# Reading an antibody interface with NblA, side chain by side chain

The binder, an antibody Fv, covered a helical surface of NblA, the phycobilisome degradation protein from Oscillatoriales. On that surface, a patch of leucines lay beside acidic and basic side chains.

Target sequence: MEIQGDRLSTEQLVERILLSGEVSRIDREQLKLALLNDSITEKELVLIEQVLDRVRKGLLNIVDKNSI

Starting binder: VH: EVQLVESGGGLVQPGGSLRLSCAASGFTISDYIMHWVRQAPGKGLEWVARIRPDWGLTRYADSVKGRFTISADTSKNTAYLQMNSLRAEDTAVYYCSREAPGGSDSLDVWGQGTLVTVSS VL: DIQMTQSPSSLSASVGDRVTITCRASQDTGNPVAWYQQKPGKAPKLLIYSDTTLQSGVPSRFSGSRSGTDFTLTISSLQPEDFATYYCQQKVLTRVTFGQGTKVEIK

A model of the two together, with the target as the first chain:
């Protein structure tokens, strides 16, 4: 499943993950794509790290649901 | 048994380069956050850098940013610290360490260290 | 950046003494603190993680506590093998910070 991700900023993506408390496979793919961007900023790298740290701490629910 | 072994230290002139290696055994480094921590002679511990090998995500202390590069080769189960533009204040014992899993933020496994001396 | 300030910087004590080392964080982050022991010529060794939890193999005379931004390592009855330097550590965001260290000398 793919979404049009180039309109969602890294900050908006991280905020949604932190507010929902859930991180999906699509979310993780979008974060990986952001890391491949040569123009990624230090602020964006810190935001991605915060998500990954919360996953390690068990503070986010990993959701890898298929469609229905 | 879990072990980290550093190598690659030595004597180097200011402005020179060295690459340190941290070979891991008893665990898979791609499952962990790996760190470099240094200690100048007679001084305290100073964090240098860390890497998430599975994501390639790196972080550096301000004192080394732009000069040092942390990396990992998961096929060799080894982390590296490439040190460029070395200065006298980089003289230290360099330890690699593993961050414990979970949320403790602690460094539960340490190597014995490798000495880097930067001197004219 | 968050700073971790240890006190005292050094101390001398006799075998059997109760020793207390304090680490203060410059801000209240809620993040866990770890404590390390380092003997001369050796790598640091994890003693305590998550403020109060003893690492496996660490003697029960060691304990840790937290009160706000103040963190304490206590050795209830100092032993000769406890001659060492002790460090506190916290990670905030993506950066790791150590205290300056406390050298414990056996009188």
């Amino acid at each position: 499943m793919e979404i049009q991700g180039d309109r969602l900023s890294t900050e908006q993506l991280v905020e949604r993950i932190l507010l929902s408390g859930e991180v999906s496979r699509i979310d993780r793919e979008q974060l990986k794509l952001a890391l491949l961007n040569d123009s990624i900023t230090e602020k964006e790298l810190v935001l991605i790290e915060q998500v990954l740290d919360r996953v390690r701490k068990g503070l986010l629910n990993i959701v890898d649901k298929n469609s229905i | 048994e879990v072990q980290l072994v550093e190598s690659g230290g030595g004597l180097v002139q200011p402005g020179g380069s060295l690459r340190l290696s941290c070979a891991a055994s008893g665990f898979t480094i791609s499952d962990y956050i790996m760190h470099w921590v240094r200690q100048a002679p007679g001084k305290g511990l100073e964090w240098v850098a860390r890497i998430r090998p599975d994501w390639g995500l790196t972080r550096y202390a301000d004192s080394v940013k732009g000069r040092f590069t942390i990396s990992a080769d998961t096929s060799k189960n080894t982390a590296y610290l490439q040190m460029n533009s070395l200065r006298a204040e980089d003289t230290a014992v360099y330890y690699c360490s593993r961050e414990a899993p979970g949320g403790s933020d602690s460094l539960d496994v340490w190597g014995q260290g490798t000495l880097v001396t930067v001197s004219s | 950046d968050i700073q971790m300030t240890q006190s005292p910087s050094s101390l001398s004590a006799s075998v059997g003494d109760r020793v207390t080392i304090t680490c203060r964080a410059s801000q209240d982050t809620g993040n866990p603190v770890a404590w390390y022991q380092q003997k001369p010529g050796k790598a640091p060794k994890l003693l305590i993680y998550s403020d109060t939890t003893l690492q496996s193999g660490v003697p029960s005379r060691f304990s840790g506590s937290r009160s706000g931004t103040d963190f304490t390592l206590t050795i209830s009855s100092l032993q000769p093998e406890d001659f060492a330097t002790y460090y506190c550590q916290q990670k905030v965001l993506t950066r790791v910070t150590f205290g300056q260290g406390t050298k414990v000398e056996i009188k």

The prefixes H: and L: mark the binder's heavy and light chains, each numbered sequentially, and residues without a prefix belong to the target. All structures and effects came from computation, with no experiment to confirm them. Each variant was built on and compared with the reference, the best design up to that point.

## 1. H:L57K and L:K91Y

H:Leu57 in CDR-H2 packed against Leu45 and Glu49, while L:Lys91 in CDR-L3 formed a salt bridge with Asp53. For this variant, predicted binding deteriorated. It could not be placed reliably on the target. Burying a charge or losing the salt bridge may have been responsible.

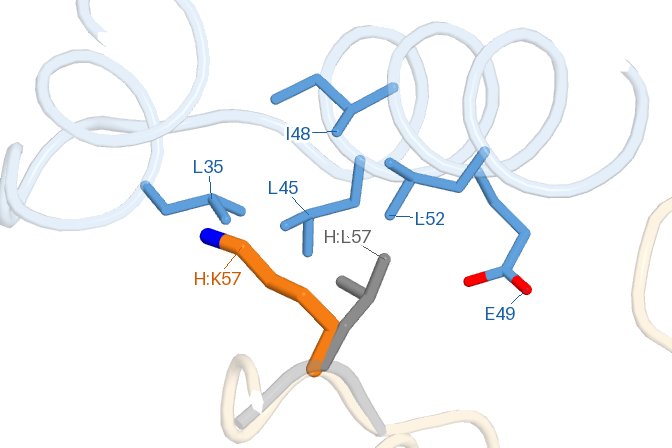
H:L57K overlaid on the reference pose near Leu45, Glu49 and Leu52, with the old side chain gray, the new one orange and target residues blue. The close-ups each come from a single predicted structure, whose polar contacts are dashed; a bond that most other predictions lack is treated as absent in the text.

## 2. H:R52Y and H:R59V

In CDR-H2, H:Arg52 packed on Glu49 and Leu52 and formed salt bridges with Glu49 and Asp53, but lay near the positive Arg56. H:Arg59 only grazed Glu42, Leu45 and Val46. The replacements were expected to weaken binding. No dependable pose emerged, perhaps because two positive charges had been removed opposite acidic residues.

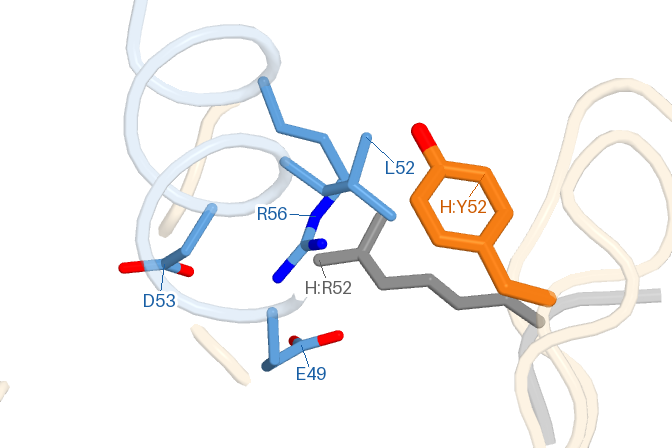
H:R52Y with Glu49, Leu52, Asp53 and Arg56.

## 3. H:W55Y and H:D105Y

H:Trp55 in CDR-H2 rested on Leu31, Lys32, Leu35 and Leu52, and H:Asp105 in CDR-H3 paired with Lys57. In the prediction, the two tyrosines seemed to hurt binding. The pose was uncertain, but tyrosine offers less nonpolar surface than tryptophan and lacks aspartate's charge, so either replacement could have mattered.

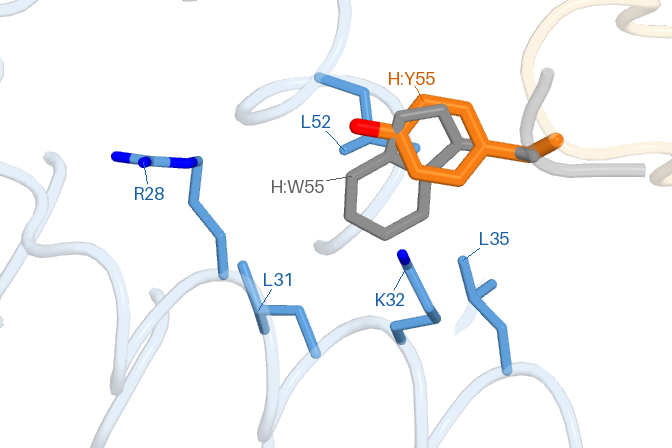
H:W55Y with Arg28, Leu31, Lys32, Leu35 and Leu52.

## 4. H:D31N and H:W55Y

H:Asp31 in CDR-H1 made only slight contact with Arg56, whereas H:Trp55 covered the leucine patch. Together, the replacements disfavored modelled binding. Again no trustworthy pose was found. The recurrence of H:W55Y cast suspicion on it, although it had not been tested alone.

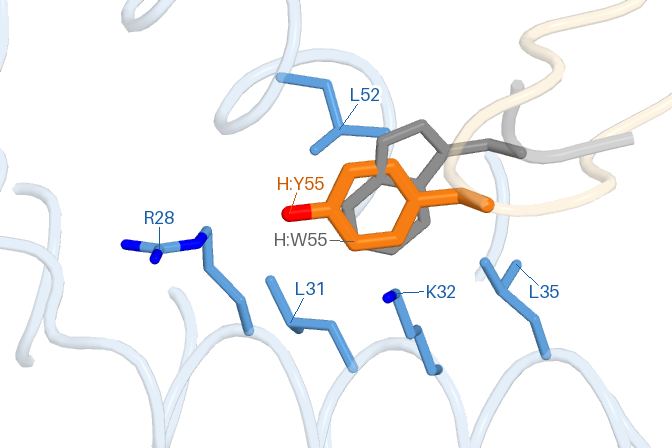
H:W55Y facing Leu31, Lys32, Leu35 and Leu52.

## 5. H:P101G

H:Pro101 in CDR-H3 brushed Arg56. For the H:P101G variant, predicted binding stayed about the same, and the reference was kept. Glycine touched Arg56 just as lightly, suggesting that proline's rigid ring contributed little here.

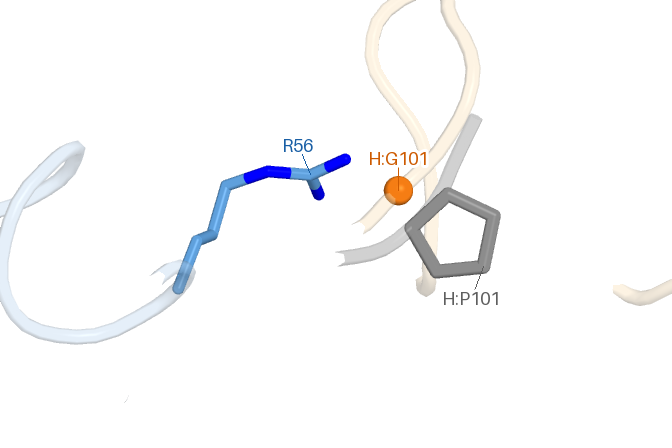
H:P101G beside Arg56.

## 6. H:R52E and L:T94S

H:Arg52 bridged Glu49 and Asp53 close to Arg56, and L:Thr94 in CDR-L3 packed on Glu49. This pair was expected to weaken binding. The variant had no well-defined placement. The long acidic side chain may have approached the target's acids, or serine may have missed the packing supplied by threonine's methyl group.

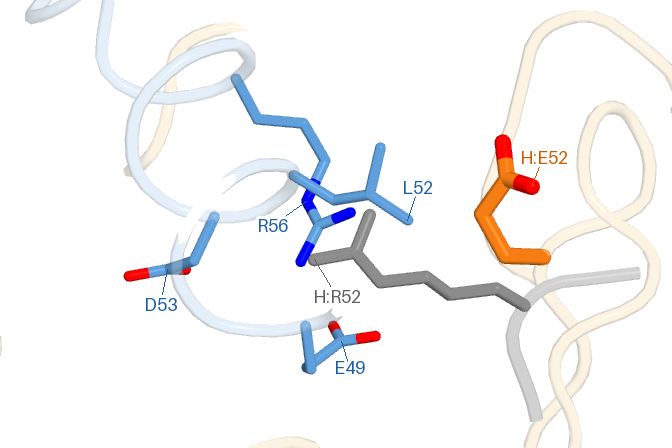
H:R52E among Glu49, Leu52, Asp53 and Arg56.

## 7. H:L57Y

H:Leu57 lay against Leu45 and Glu49. Tyrosine in its place appeared to hurt computed binding. With no credible pose, the cause could only be inferred, but a large, rigid ring may not have fitted the space leucine occupied.

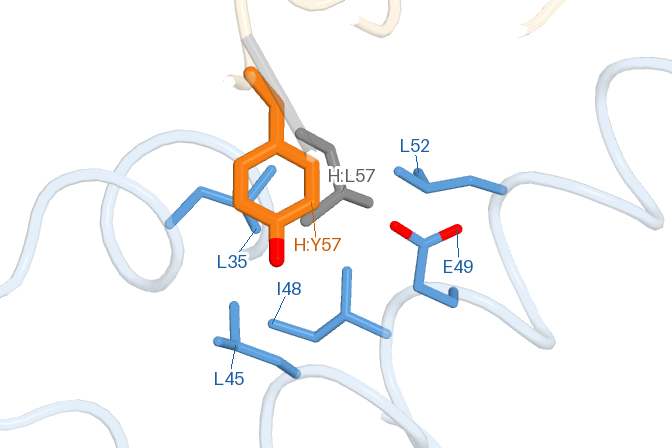
H:L57Y near Leu35, Leu45, Ile48, Glu49 and Leu52.

## 8. H:R50K and H:W55Y

In CDR-H2, H:Arg50 formed a salt bridge with Glu49, and H:Trp55 sat on the leucine patch. These replacements disfavored predicted binding. The complex could not be modelled with confidence. Lysine preserved the charge, and every variant carrying H:W55Y had fared worse, which pointed toward the tryptophan without isolating it.

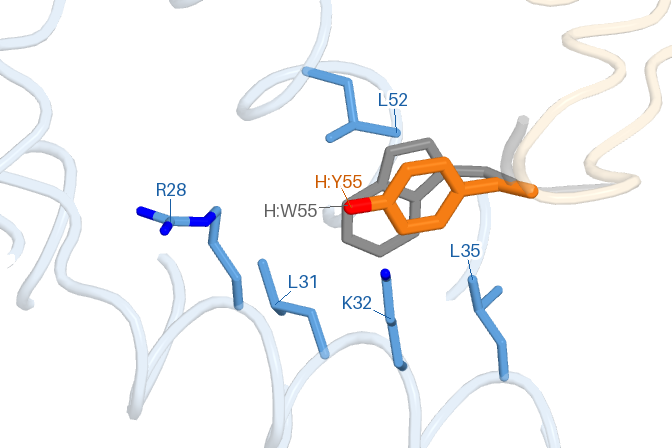
H:W55Y overlaid on the reference pose by Leu31, Lys32, Leu35 and Leu52.

## 9. H:P101V and H:G103R

In CDR-H3, H:Pro101 skimmed Arg56, and H:Gly103 lightly touched Arg56 and Lys57. For this variant, binding was predicted to persist roughly unchanged, so neither replacement was kept. Valine packed on Arg56, while the new arginine found no stable partner. The H:Ala100 backbone hydrogen bond to Arg56 and the L:Lys91 salt bridge with Asp53 disappeared, possibly offsetting the added packing.

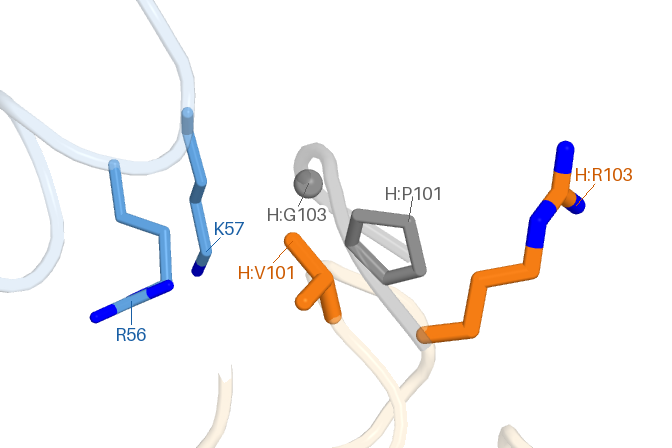
H:P101V and H:G103R with Arg56 and Lys57.

## 10. H:L57V and H:D105E

H:Leu57 contacted Leu45 and Glu49, and H:Asp105 paired with Lys57. These conservative replacements were expected to leave binding much as it was, and the reference stood. Valine packed on Leu35 and Glu49, glutamate made no lasting contact, and H:Ala100 lost its hydrogen bond to Arg56. A compact nonpolar residue seemed acceptable at H:57, and the H:Asp105 salt bridge seemed dispensable in this combination.

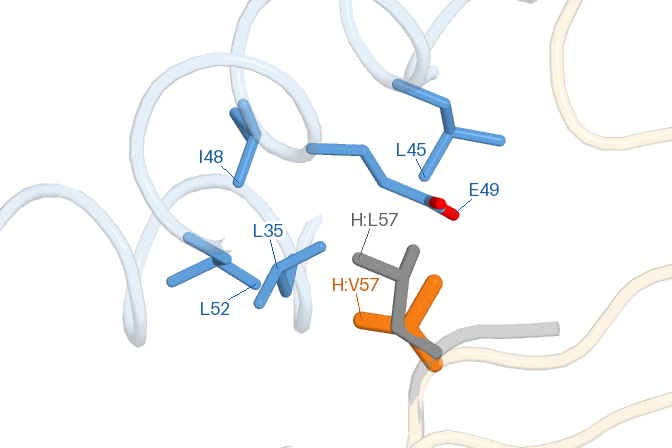
H:L57V with Leu35, Leu45, Ile48, Glu49 and Leu52.

## 11. H:R52D

H:Arg52 packed on Glu49 and Leu52 and paired with Glu49 and Asp53, while holding its positive charge near Arg56. Aspartate here seemed to help predicted binding greatly, and the variant became the reference.

H:Asp52 itself scarcely touched Leu52, but its surroundings reorganized. H:Arg59 took over from H:Arg50 as the partner of Glu49, and H:Gly103 formed a backbone-to-backbone hydrogen bond with Arg56. The H:Ala100 hydrogen bond and L:Lys91 salt bridge were lost, and H:Asp105 came near the like-charged Asp53.

Relief of repulsion with Arg56 plausibly allowed a better fit. Tyrosine and glutamate had also removed that positive charge, but both were larger and came with a second replacement.

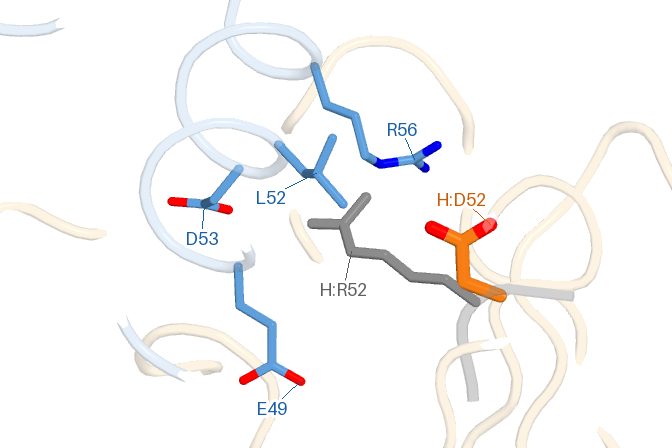
H:R52D with Glu49, Leu52, Asp53 and Arg56.

## 12. H:W55I

In the new reference, H:Trp55 spanned Arg28, Leu31, Lys32, Leu35 and Leu52. H:W55I strongly disfavored modelled binding. Isoleucine no longer reached Arg28 or Leu31. Glu49 switched from H:Arg59 back to H:Arg50, and L:Lys91 rejoined Asp53. Being nonpolar was apparently not enough: the patch seemed to need the broad indole ring, consistent with the tyrosine variants.

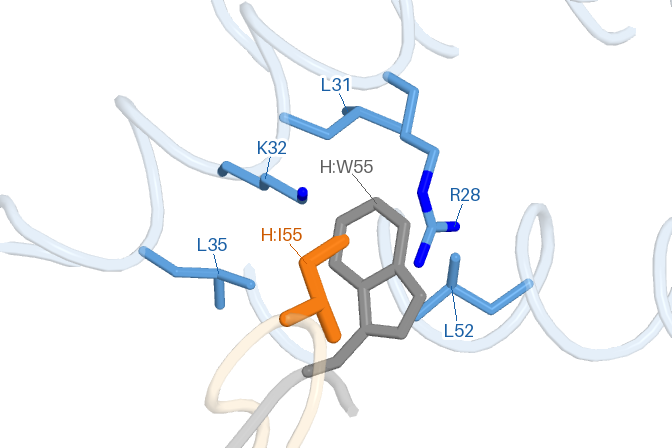
H:W55I against Arg28, Leu31, Lys32, Leu35 and Leu52.

## 13. L:K91P

L:Lys91 now lay near Lys57, another positive charge. For the L:K91P variant, predicted binding deteriorated. Proline made no persistent target contact, although L:Leu93 gained packing on Asp53. The contacts did not explain the decline, but proline may have strained the CDR-L3 backbone.

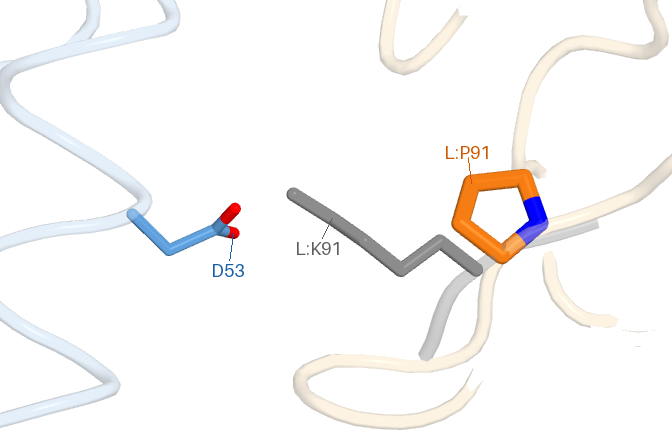
L:K91P near Asp53.

## 14. H:S104T and L:N31Y

H:Ser104 in CDR-H3 had no regular contact with the target, and L:Asn31 in CDR-L1 just reached Lys57. The pair was expected to improve binding, and both were carried into a new reference. Threonine likewise stayed off the target, and tyrosine only grazed Asp53 and Lys57. However, the H:Gly103 backbone gained a hydrogen bond to Lys57, and L:Leu93 packed on Asp53. The benefit may have come indirectly from loop positioning, and neither replacement could be credited alone.

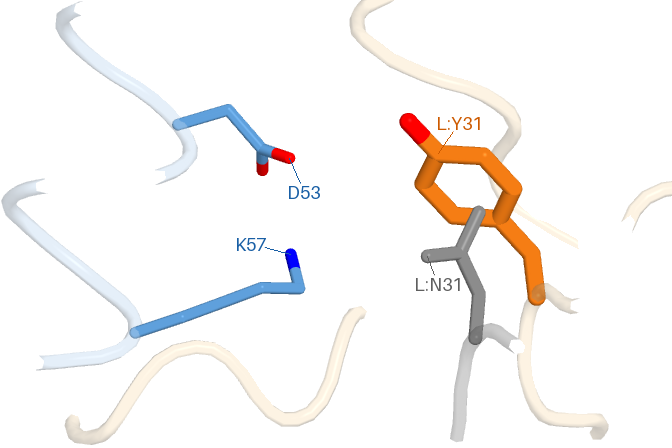
L:N31Y beside Asp53 and Lys57.

## 15. H:R59Y

H:Arg59 now formed salt bridges with both Glu42 and Glu49. Tyrosine seemed to hurt computed binding. It packed on Leu45 and Glu49 and hydrogen-bonded to the Leu45 backbone. H:Arg50 paired with Glu49 and the framework residue H:Lys65 with Glu42, while L:Lys91 approached the positive Arg56. These new contacts apparently could not replace one arginine serving both acids.

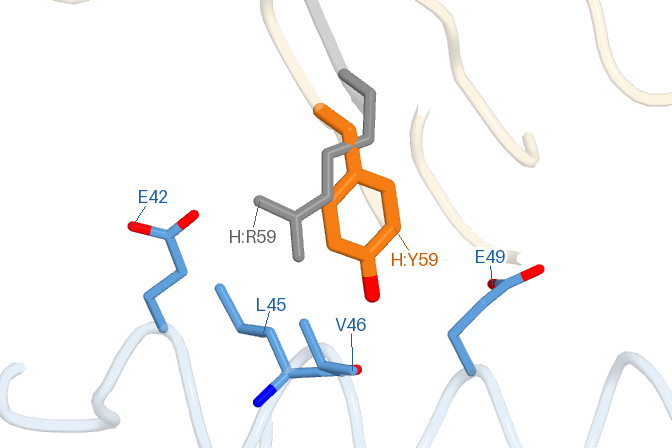
H:R59Y with Glu42, Leu45, Val46 and Glu49.

## 16. H:L57T and H:G103N

H:Leu57 packed on Leu35, and the H:Gly103 backbone hydrogen-bonded to Lys57. The replacements heavily disfavored predicted binding. Threonine packed on Leu35 and Glu49 and hydrogen-bonded to Glu49, while asparagine both packed on and hydrogen-bonded to Lys57. Yet H:Trp55 lost Arg28, and Glu49 passed from H:Arg59 to H:Arg50. The new polar contacts may have come at the expense of a better overall arrangement, though the two replacements could not be separated.

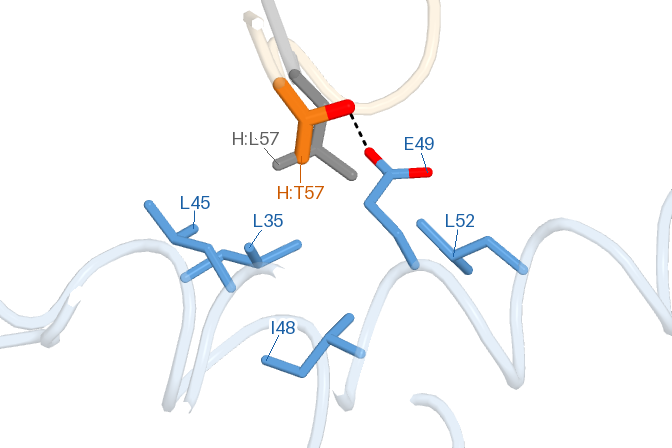
H:L57T with Leu35, Leu45, Ile48, Glu49 and Leu52.

## 17. H:D52R and H:L57A

In this reference, H:Asp52 formed a salt bridge with Arg56, and H:Leu57 rested on Leu35. For this variant, predicted binding deteriorated sharply. The restored arginine paired with Glu49 and packed on Leu52, and alanine still touched Leu35. H:Arg50 moved away from Arg56 and displaced H:Arg59 at Glu49, and H:Gly103 lost its bond to Lys57. Undoing H:R52D was a likely cause, although the smaller alanine may have contributed.

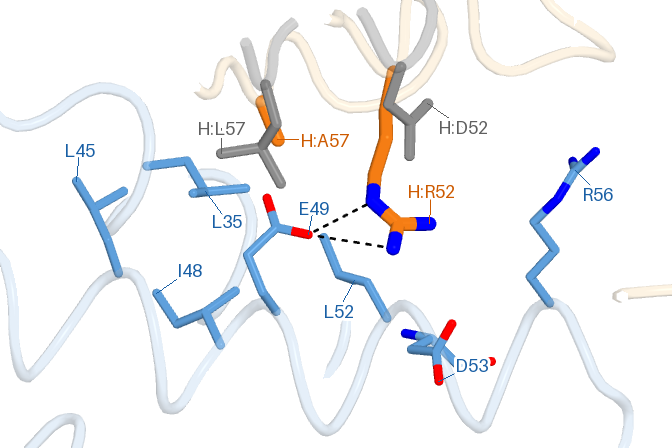
H:D52R and H:L57A with Leu35, Glu49, Leu52, Asp53 and Arg56.

## The resulting design

The best design was variant 14, carrying H:R52D, H:S104T and L:N31Y. It was predicted to bind far better than the starting antibody, with moderate confidence in the modelled interface.

Final binder: VH: EVQLVESGGGLVQPGGSLRLSCAASGFTISDYIMHWVRQAPGKGLEWVARIDPDWGLTRYADSVKGRFTISADTSKNTAYLQMNSLRAEDTAVYYCSREAPGGTDSLDVWGQGTLVTVSS VL: DIQMTQSPSSLSASVGDRVTITCRASQDTGYPVAWYQQKPGKAPKLLIYSDTTLQSGVPSRFSGSRSGTDFTLTISSLQPEDFATYYCQQKVLTRVTFGQGTKVEIK

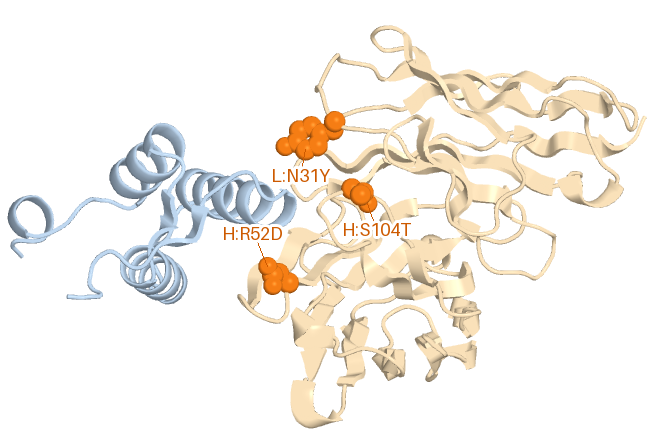
The whole final complex, with the target pale blue, the binder pale orange and side chains that differ from the start shown as orange spheres.

## What NblA wants from a binder

The predictions favored an interface built around CDR-H2. Tryptophan at H:55 covered Arg28, Leu31, Lys32, Leu35 and Leu52, with a compact nonpolar residue at H:57 against Leu35. Aspartate at H:52 faced Arg56, and arginine at H:59 joined Glu42 and Glu49. Around this core, H:Ile33 packed on Arg56, the H:Gly103 backbone and H:Asp105 engaged Lys57, L:Leu93 lay on Glu49, Gln50 and Asp53, and L:Thr94 touched Glu49. H:Thr104 and L:Tyr31 were favored as a pair, while H:101 appeared tolerant.

The predictions argued against arginine at H:52, a smaller side chain at H:55, tyrosine at H:57 or H:59, and proline at L:91. Polar or charged residues at H:57 were also suspect, though tested only in pairs. Extra contacts were no guarantee of better predicted binding: the favored designs matched the target's charges while keeping the tryptophan spread across its patch.